The target is a pentapeptide repeat-containing protein from Anaerolineae. Its binding site spans a helical stretch near the N-terminus and neighboring loops, mixing acidic and aromatic side chains.

Target sequence: MTVDEFLDKYYEGENNFEGVDLSGQNLEGLRLTDLNFSGANFAGANLEGAFLEGANLTNANLSGANLRGAELDRTNLTGANTAGANFDGAFFSSTIMPDGSVK

Starting design, an 89-residue minibinder: SKKIKKERMLEALRGLMKRALRVAKKAELGEWDDIFERIERIAKLLRRPKIGKKIVKEAKKKVKDPEDGIKKLKEVFEKYLKEAEEEED

Predicted starting complex, target first:
């Protein structure tokens, strides 16, 4: 799925993006708040400064993703693969981490 | 459907403002061109390139130094967000 296809569905009111493949896509600064990305593939994606508050990223693949400055308040990362992901300057508050702990 | 699209567009543009202002708070002299490039690029990703161009054009006129620039950038953003909110689609 391209970022353009994602935005088409998003602007039509879709909230469920379970299992979508957005690997390598440029999602910088996008508002992804409260969306369901369970099992989604974000490998190598650019999520710098993305608004992910309340998003469901359970079991998502974030390997190698750029999450610099991303807003992760209340984000659920349970079971997510974060190997090689960059969280520098990301905002955590009540965030469920990949191991299930709360940050 | 048209109402949801407009709401999502406005919220996305408000997110762009929040991000731009956050980056600007850490900006040093000479970094404002990068802020303006980010505004235009993200506005294009949000499918509103004309709003992004208007914000940057007006902000460049008003932002003369970093100390006052954040307030003026916010004022320019709020002006064009209000115009976008009042548009009919």
């Amino acid at each position: 799925m391209t970022v353009d296809e994602f935005l088409d569905k998003y602007y039509e009111g879709e909230n469920n993006f379970e299992g979508v493949d957005l690997s390598g896509q440029n999602l910088e600064g996008l508002r992804l708040t409260d969306l369901n990305f369970s099992g989604a593939n974000f490998a190598g994606a650019n999520l710098e400064g993305a608004f992910l508050e309340g998003a469901n990223l359970t079991n998502a693949n974030l390997s190698g993703a750029n999450l610099r400055g991303a807003e992760l308040d209340r984000t659920n990362l349970t079971g997510a693969n974060t190997a090689g992901a960059n969280f520098d300057g990301a905002f955590f508050s009540s965030t469920i981490m990949p191991d299930g702990s709360v940050k | 459907s048209k109402k949801i699209k407009k709401e999502r567009m406005l919220e996305a543009l408000r997110g762009l403002m929040k991000r731009a202002l956050r980056v600007a708070k850490k900006a040093e002299l000479g970094e404002w061109d990068d802020i303006f490039e980010r505004i235009e690029r993200i506005a294009k990703l949000l499918r509103r390139p004309k709003i992004g161009k208007k914000i940057v054009k007006e902000a460049k006129k008003k932002v003369k130094d970093p100390e006052d620039g954040i307030k003026k950038l916010k004022e320019v953003f709020e002006k064009y967000l209000k115009e976008a909110e009042e548009e009919e689609d």

All complexes here are modeled, so every outcome is a prediction rather than a measurement. Each round alters the best binder so far, called the parent.

## Round 1: Met9 and Gly15

Problem: What do Met9→Leu and Gly15→Asp do in the binder's first helix?

Solution: Predicted binding is weaker. Met9 rests against target Tyr11 in the parent, and Gly15 grazes target Phe51. The variant finds no reliable binding position, and neither swap can be singled out.

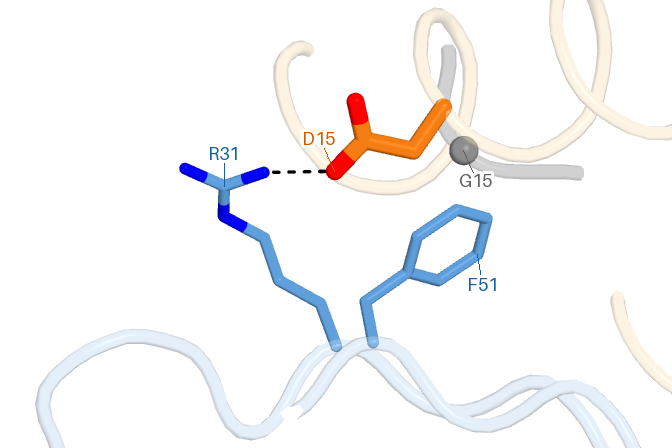
Gly15→Asp near target Arg31 and Phe51, with the old residue gray, the new one orange and target residues blue. Dashes in these pictures mark polar contacts in a single prediction; the text goes by what most predictions agree on, which may be fewer bonds.

## Round 2: Trp32

Problem: How does Trp32→His fare in helix 2?

Solution: It underperforms in silico, leaving the docking uncertain. Trp32 has no lasting target contact, so contacts cannot explain this; its large ring may support the binder's fold.

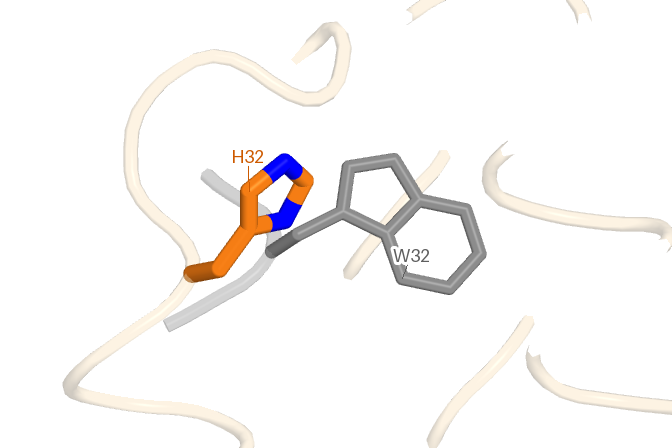
Trp32→His, with no target residue close enough to draw.

## Round 3: Arg8

Problem: What follows from Arg8→Asn in helix 1?

Solution: The calculation disfavors it. Arg8 hydrogen-bonds to target Asn15 and the backbone of Tyr10 and Glu14, while lying against Tyr10, Tyr11 and Gly13. Asparagine is probably too short to span this network, and no dependable complex emerges.

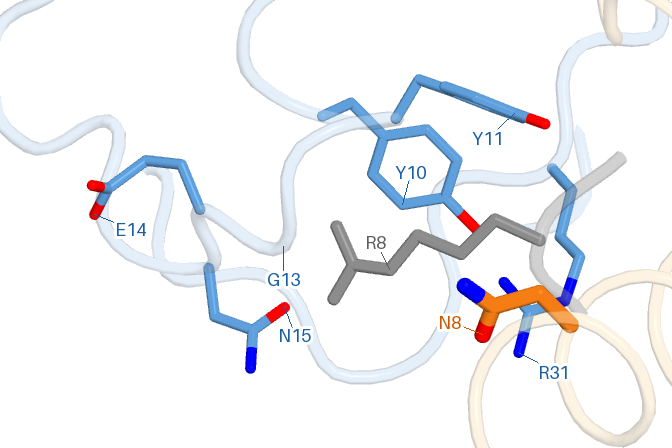
Arg8→Asn beside target Tyr10, Tyr11, Glu14 and Asn15.

## Round 4: Ile4, Met9 and Gly15

Problem: What about Ile4→Leu, Met9→Phe and Gly15→Phe together?

Solution: Predicted binding is essentially unchanged, and the parent stays. Leu4 meets target Gly13 and Phe15 covers target Arg31, Thr33 and Phe51, but Phe9 only brushes target Tyr11. Losses elsewhere, including binder Lys18's salt bridge to target Glu71, may cancel the gains.

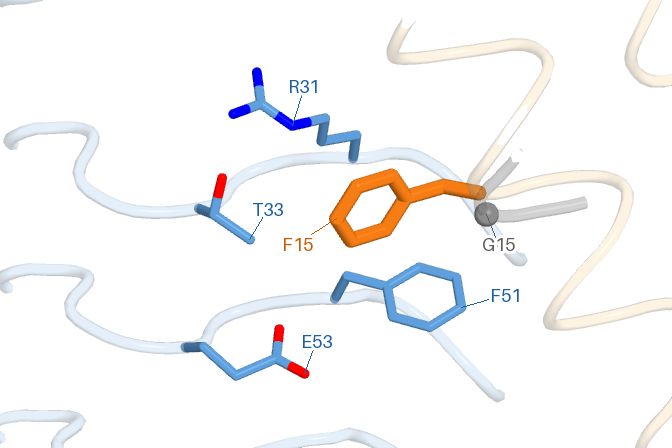
Gly15→Phe near target Arg31, Thr33 and Phe51.

## Round 5: Arg22 and Arg47

Problem: What happens with Arg22→Ala in helix 1 and Arg47→Tyr in the loop after helix 2?

Solution: The pair is predicted to diminish binding, with no convincing placement. Arg22 pairs with target Glu71 and leans on Phe91; Arg47 pairs with target Asp4 and Asp8. Neither replacement can form salt bridges, so either could be responsible.

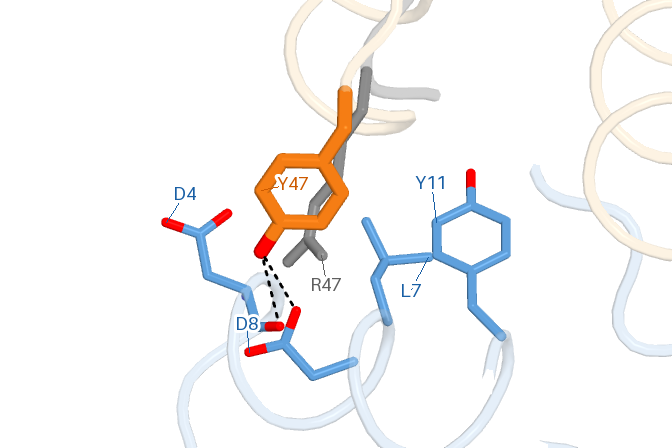
Arg47→Tyr near target Asp4, Leu7 and Asp8.

## Round 6: Arg8

Problem: What is the effect of Arg8→Leu?

Solution: Predicted binding weakens, and the docking is unresolved. Leucine offers a greasy surface for the target's tyrosines, but its side chain cannot donate arginine's hydrogen bonds. As with asparagine, reach may also be lacking.

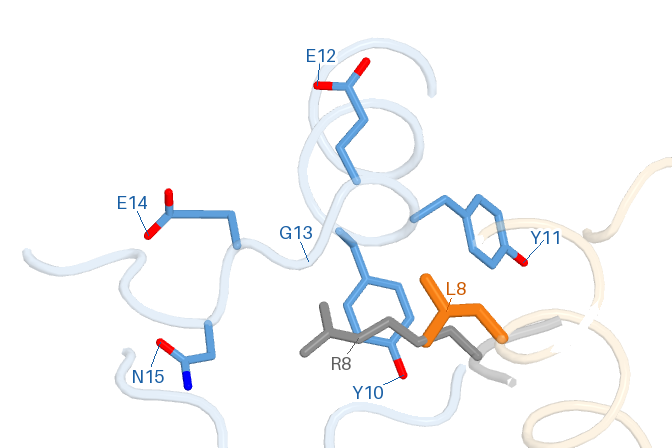
Arg8→Leu beside target Tyr10, Tyr11, Glu14 and Asn15.

## Round 7: Ala12 and Arg22

Problem: How does helix 1 respond to Ala12→Tyr with Arg22→Ala?

Solution: The variant underperforms in silico and yields no trustworthy complex. Ala12 sits just within reach of target Tyr11 and Arg31, where a ring might be crowded. Losing Arg22's bridge to target Glu71 is equally plausible as the cause.

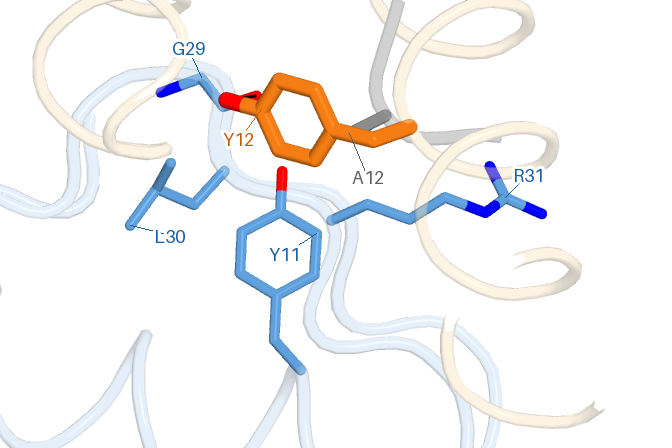
Ala12→Tyr near target Tyr11, Leu30 and Arg31.

## Round 8: Lys6, Arg19 and Lys26

Problem: What comes of Lys6→Arg, Arg19→Tyr and Lys26→Ala in helix 1?

Solution: Predicted binding is much stronger, and this becomes the parent. Arg19 formed salt bridges with target Glu28 and Glu48. Tyr19 instead hydrogen-bonds to target Glu28 and lies across Gly29, Gly49 and Phe51, where the glycines plausibly leave room for a flat ring. Binder positions 6 and 26 make no steady target contact before or after, so tyrosine is the likeliest contributor, though it is not tested alone.

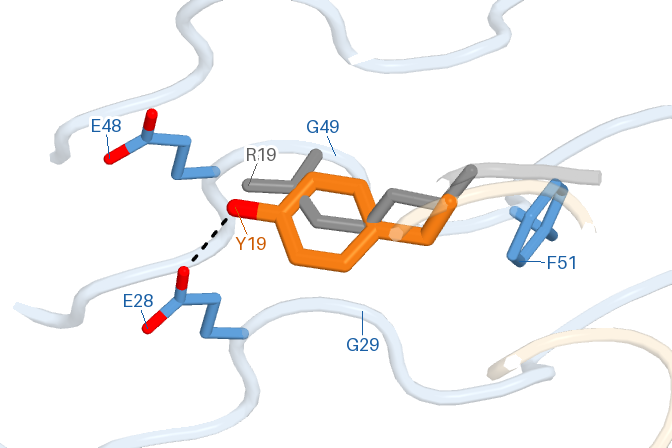
Arg19→Tyr among target Glu28, Gly29, Glu48, Gly49 and Phe51.

## Round 9: Arg47

Problem: Where does Arg47→Leu lead?

Solution: The swap is disfavored by the calculation. Arg47's salt bridges to target Asp4 and Asp8 disappear, as does its hydrogen bond to the Asp4 backbone, and leucine finds no stable partner. This acidic patch appears to want a positive charge.

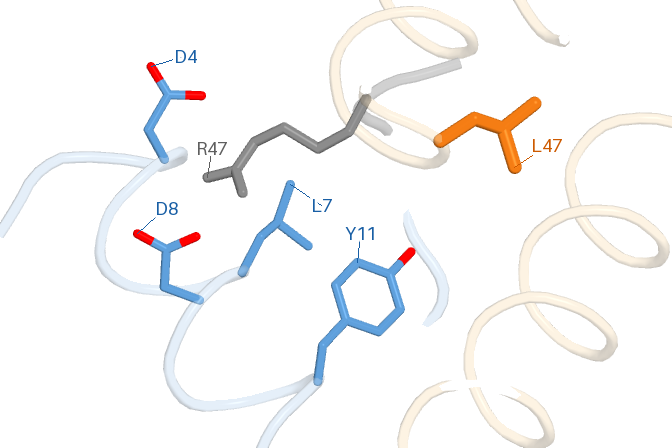
Arg47→Leu near target Asp4, Leu7 and Asp8.

## Round 10: Arg41 and Arg47

Problem: What results from Arg41→His in helix 2 plus Arg47→Asp?

Solution: Predicted binding is far weaker. His41 trades a salt bridge with target Glu28 for a hydrogen bond to target Asn26. Asp47 loses hold of the target's aspartates and may repel them, while binder Leu46 drops its backbone hydrogen bond to target Tyr11.

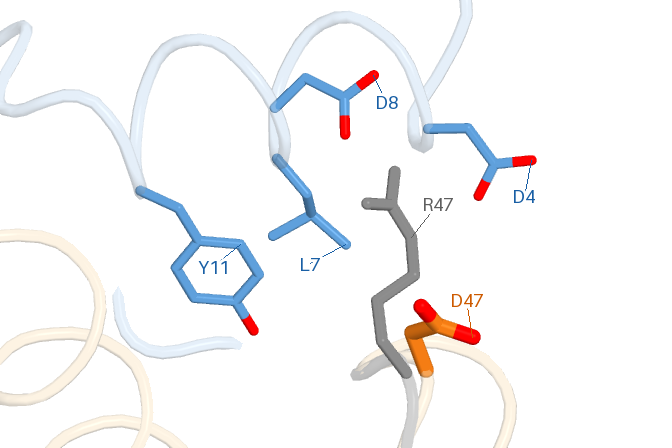
Arg47→Asp near target Asp4, Leu7 and Asp8.

## Round 11: Arg8 and Arg38

Problem: How do Arg8→Ser and Arg38→His fare together?

Solution: They underperform badly in silico, with no credible docking. Serine is probably too small for Arg8's hydrogen-bond network. In helix 2, a mostly neutral histidine is unlikely to preserve Arg38's salt bridges to target Glu28 and Glu48.

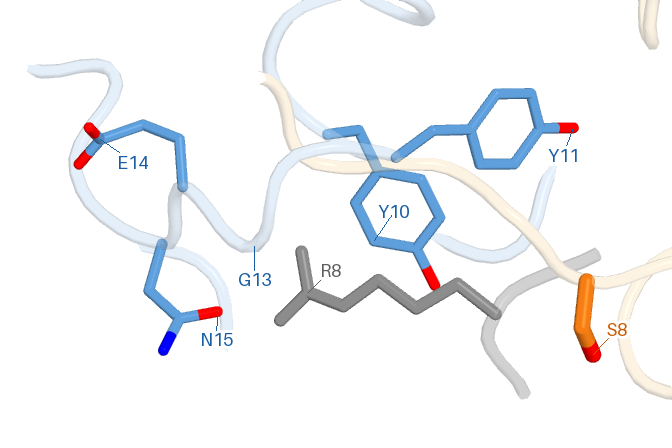
Arg8→Ser near target Tyr10, Tyr11, Glu14 and Asn15, with the variant laid onto the parent's pose.

## Round 12: Ile4, Arg8 and Arg47

Problem: What do Ile4→Asn, Arg8→Tyr and Arg47→Asn do?

Solution: The calculation strongly disfavors the trio, and its placement is uncertain. Ile4 only skims target Tyr11, Glu12 and Gly13, so removing both well-connected arginines seems the likelier cause.

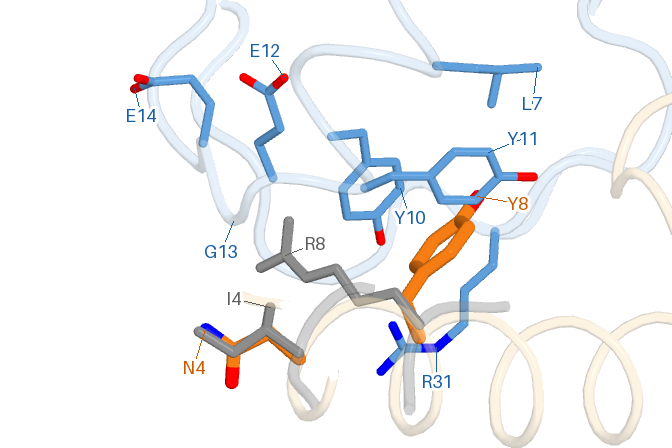
Arg8→Tyr and Ile4→Asn near target Tyr10, Tyr11, Glu12 and Gly13.

## Round 13: Arg47

Problem: How does Arg47→Ala compare with the parent?

Solution: It is predicted to diminish binding. Like leucine, alanine leaves target Asp4 and Asp8 without their partner. A new hydrogen bond from binder Arg22 to the backbone of target Gly49 apparently cannot compensate.

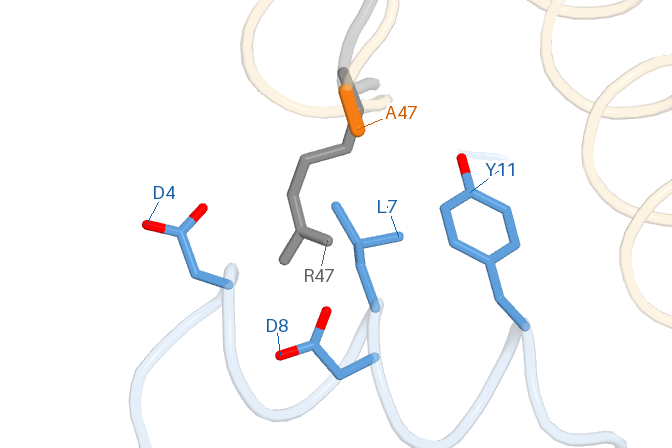
Arg47→Ala near target Asp4, Leu7 and Asp8.

## Round 14: Ala12

Problem: What does Ala12→Gln do?

Solution: It outperforms the parent in silico and is carried forward. Where alanine hardly reached the target, glutamine nestles against target Tyr10 and Arg31 and hydrogen-bonds to the latter's backbone. A flexible, polar side chain seems to suit this gap, even though binder Lys18 loses its bridge to target Glu71.

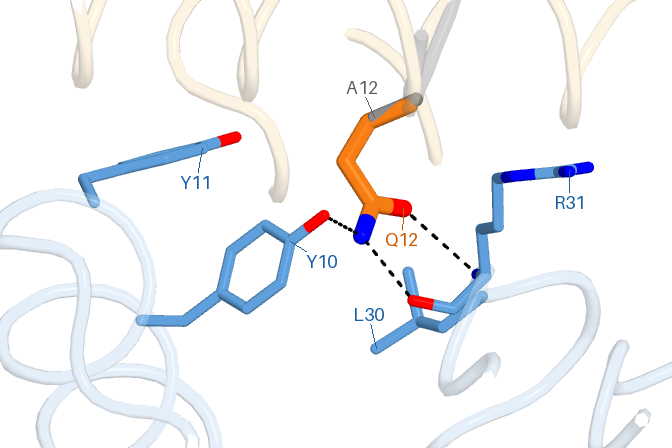
Ala12→Gln near target Tyr10, Tyr11 and Arg31.

## Round 15: Lys5

Problem: What is the effect of Lys5→Ala in helix 1?

Solution: Predicted binding holds about level, so Lys5 stays. Alanine still touches target Tyr11 and adds a hydrogen bond between their backbones, while binder Glu11 loses a salt bridge to target Arg31. Lysine's length and charge look dispensable here.

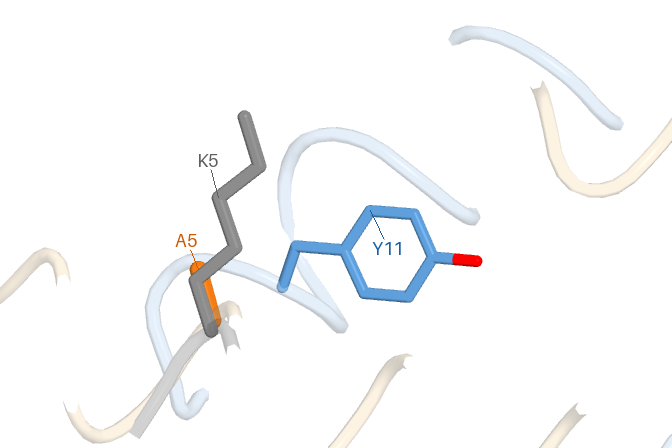
Lys5→Ala beside target Tyr11.

## Round 16: Gly15 and Lys50

Problem: What happens when Gly15→Asp accompanies Lys50→Glu in helix 3?

Solution: The pair is predicted to boost binding, and both are kept. Glycine made only glancing contacts, whereas Asp15 sits against target Phe51 and forms a salt bridge with target Arg31. Binder position 50 has no persistent target contact either way, which points to Asp15 without isolating it. Round 1 included the same aspartate with a different parent and companion swap, so context seems to matter.

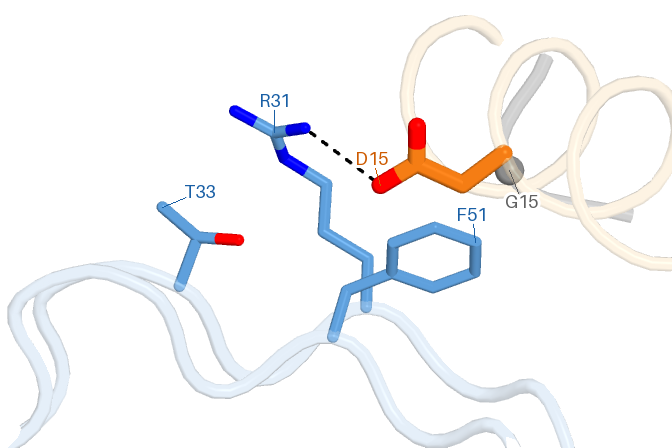
Gly15→Asp near target Arg31, Thr33 and Phe51.

## What the target wants

The best design comes from round 16 and carries Lys6→Arg, Ala12→Gln, Gly15→Asp, Arg19→Tyr, Lys26→Ala and Lys50→Glu. Its interface is confidently modeled, and its predicted binding is far stronger than the starting design's.

Final sequence: SKKIKRERMLEQLRDLMKYALRVAKAAELGEWDDIFERIERIAKLLRRPEIGKKIVKEAKKKVKDPEDGIKKLKEVFEKYLKEAEEEED

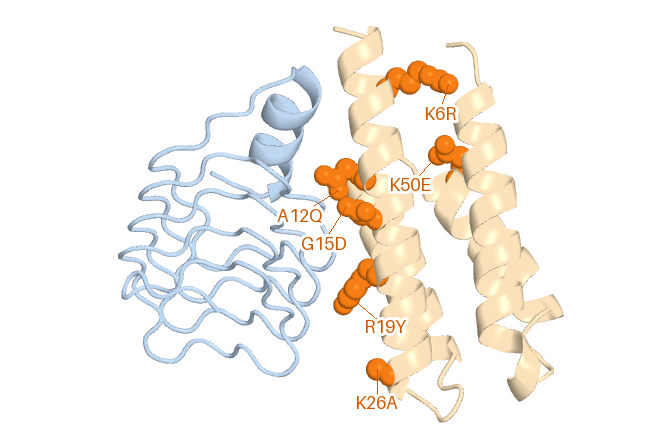
The final complex, with the target pale blue, the binder pale orange and side chains that differ from the start as orange spheres.

The predictions favor arginine at binder position 8, for hydrogen bonds around target Tyr10 to Asn15, and at 47, for target Asp4 and Asp8. Binder Arg22, Arg38 and Arg41 also meet target acids, though they were only replaced in combinations. Binder Met9 and Leu45 supply hydrophobic contact with the target's helical stretch.

Along helix 1, the calculations favor glutamine at 12 for the backbone of target Arg31 and, less directly, aspartate at 15 for its charge and tyrosine at 19 for the glycine-lined patch beside target Phe51. They argue against replacing Arg8, putting neutral or acidic residues at 47, and assuming that a residue away from the interface, such as binder Trp32, is free to change.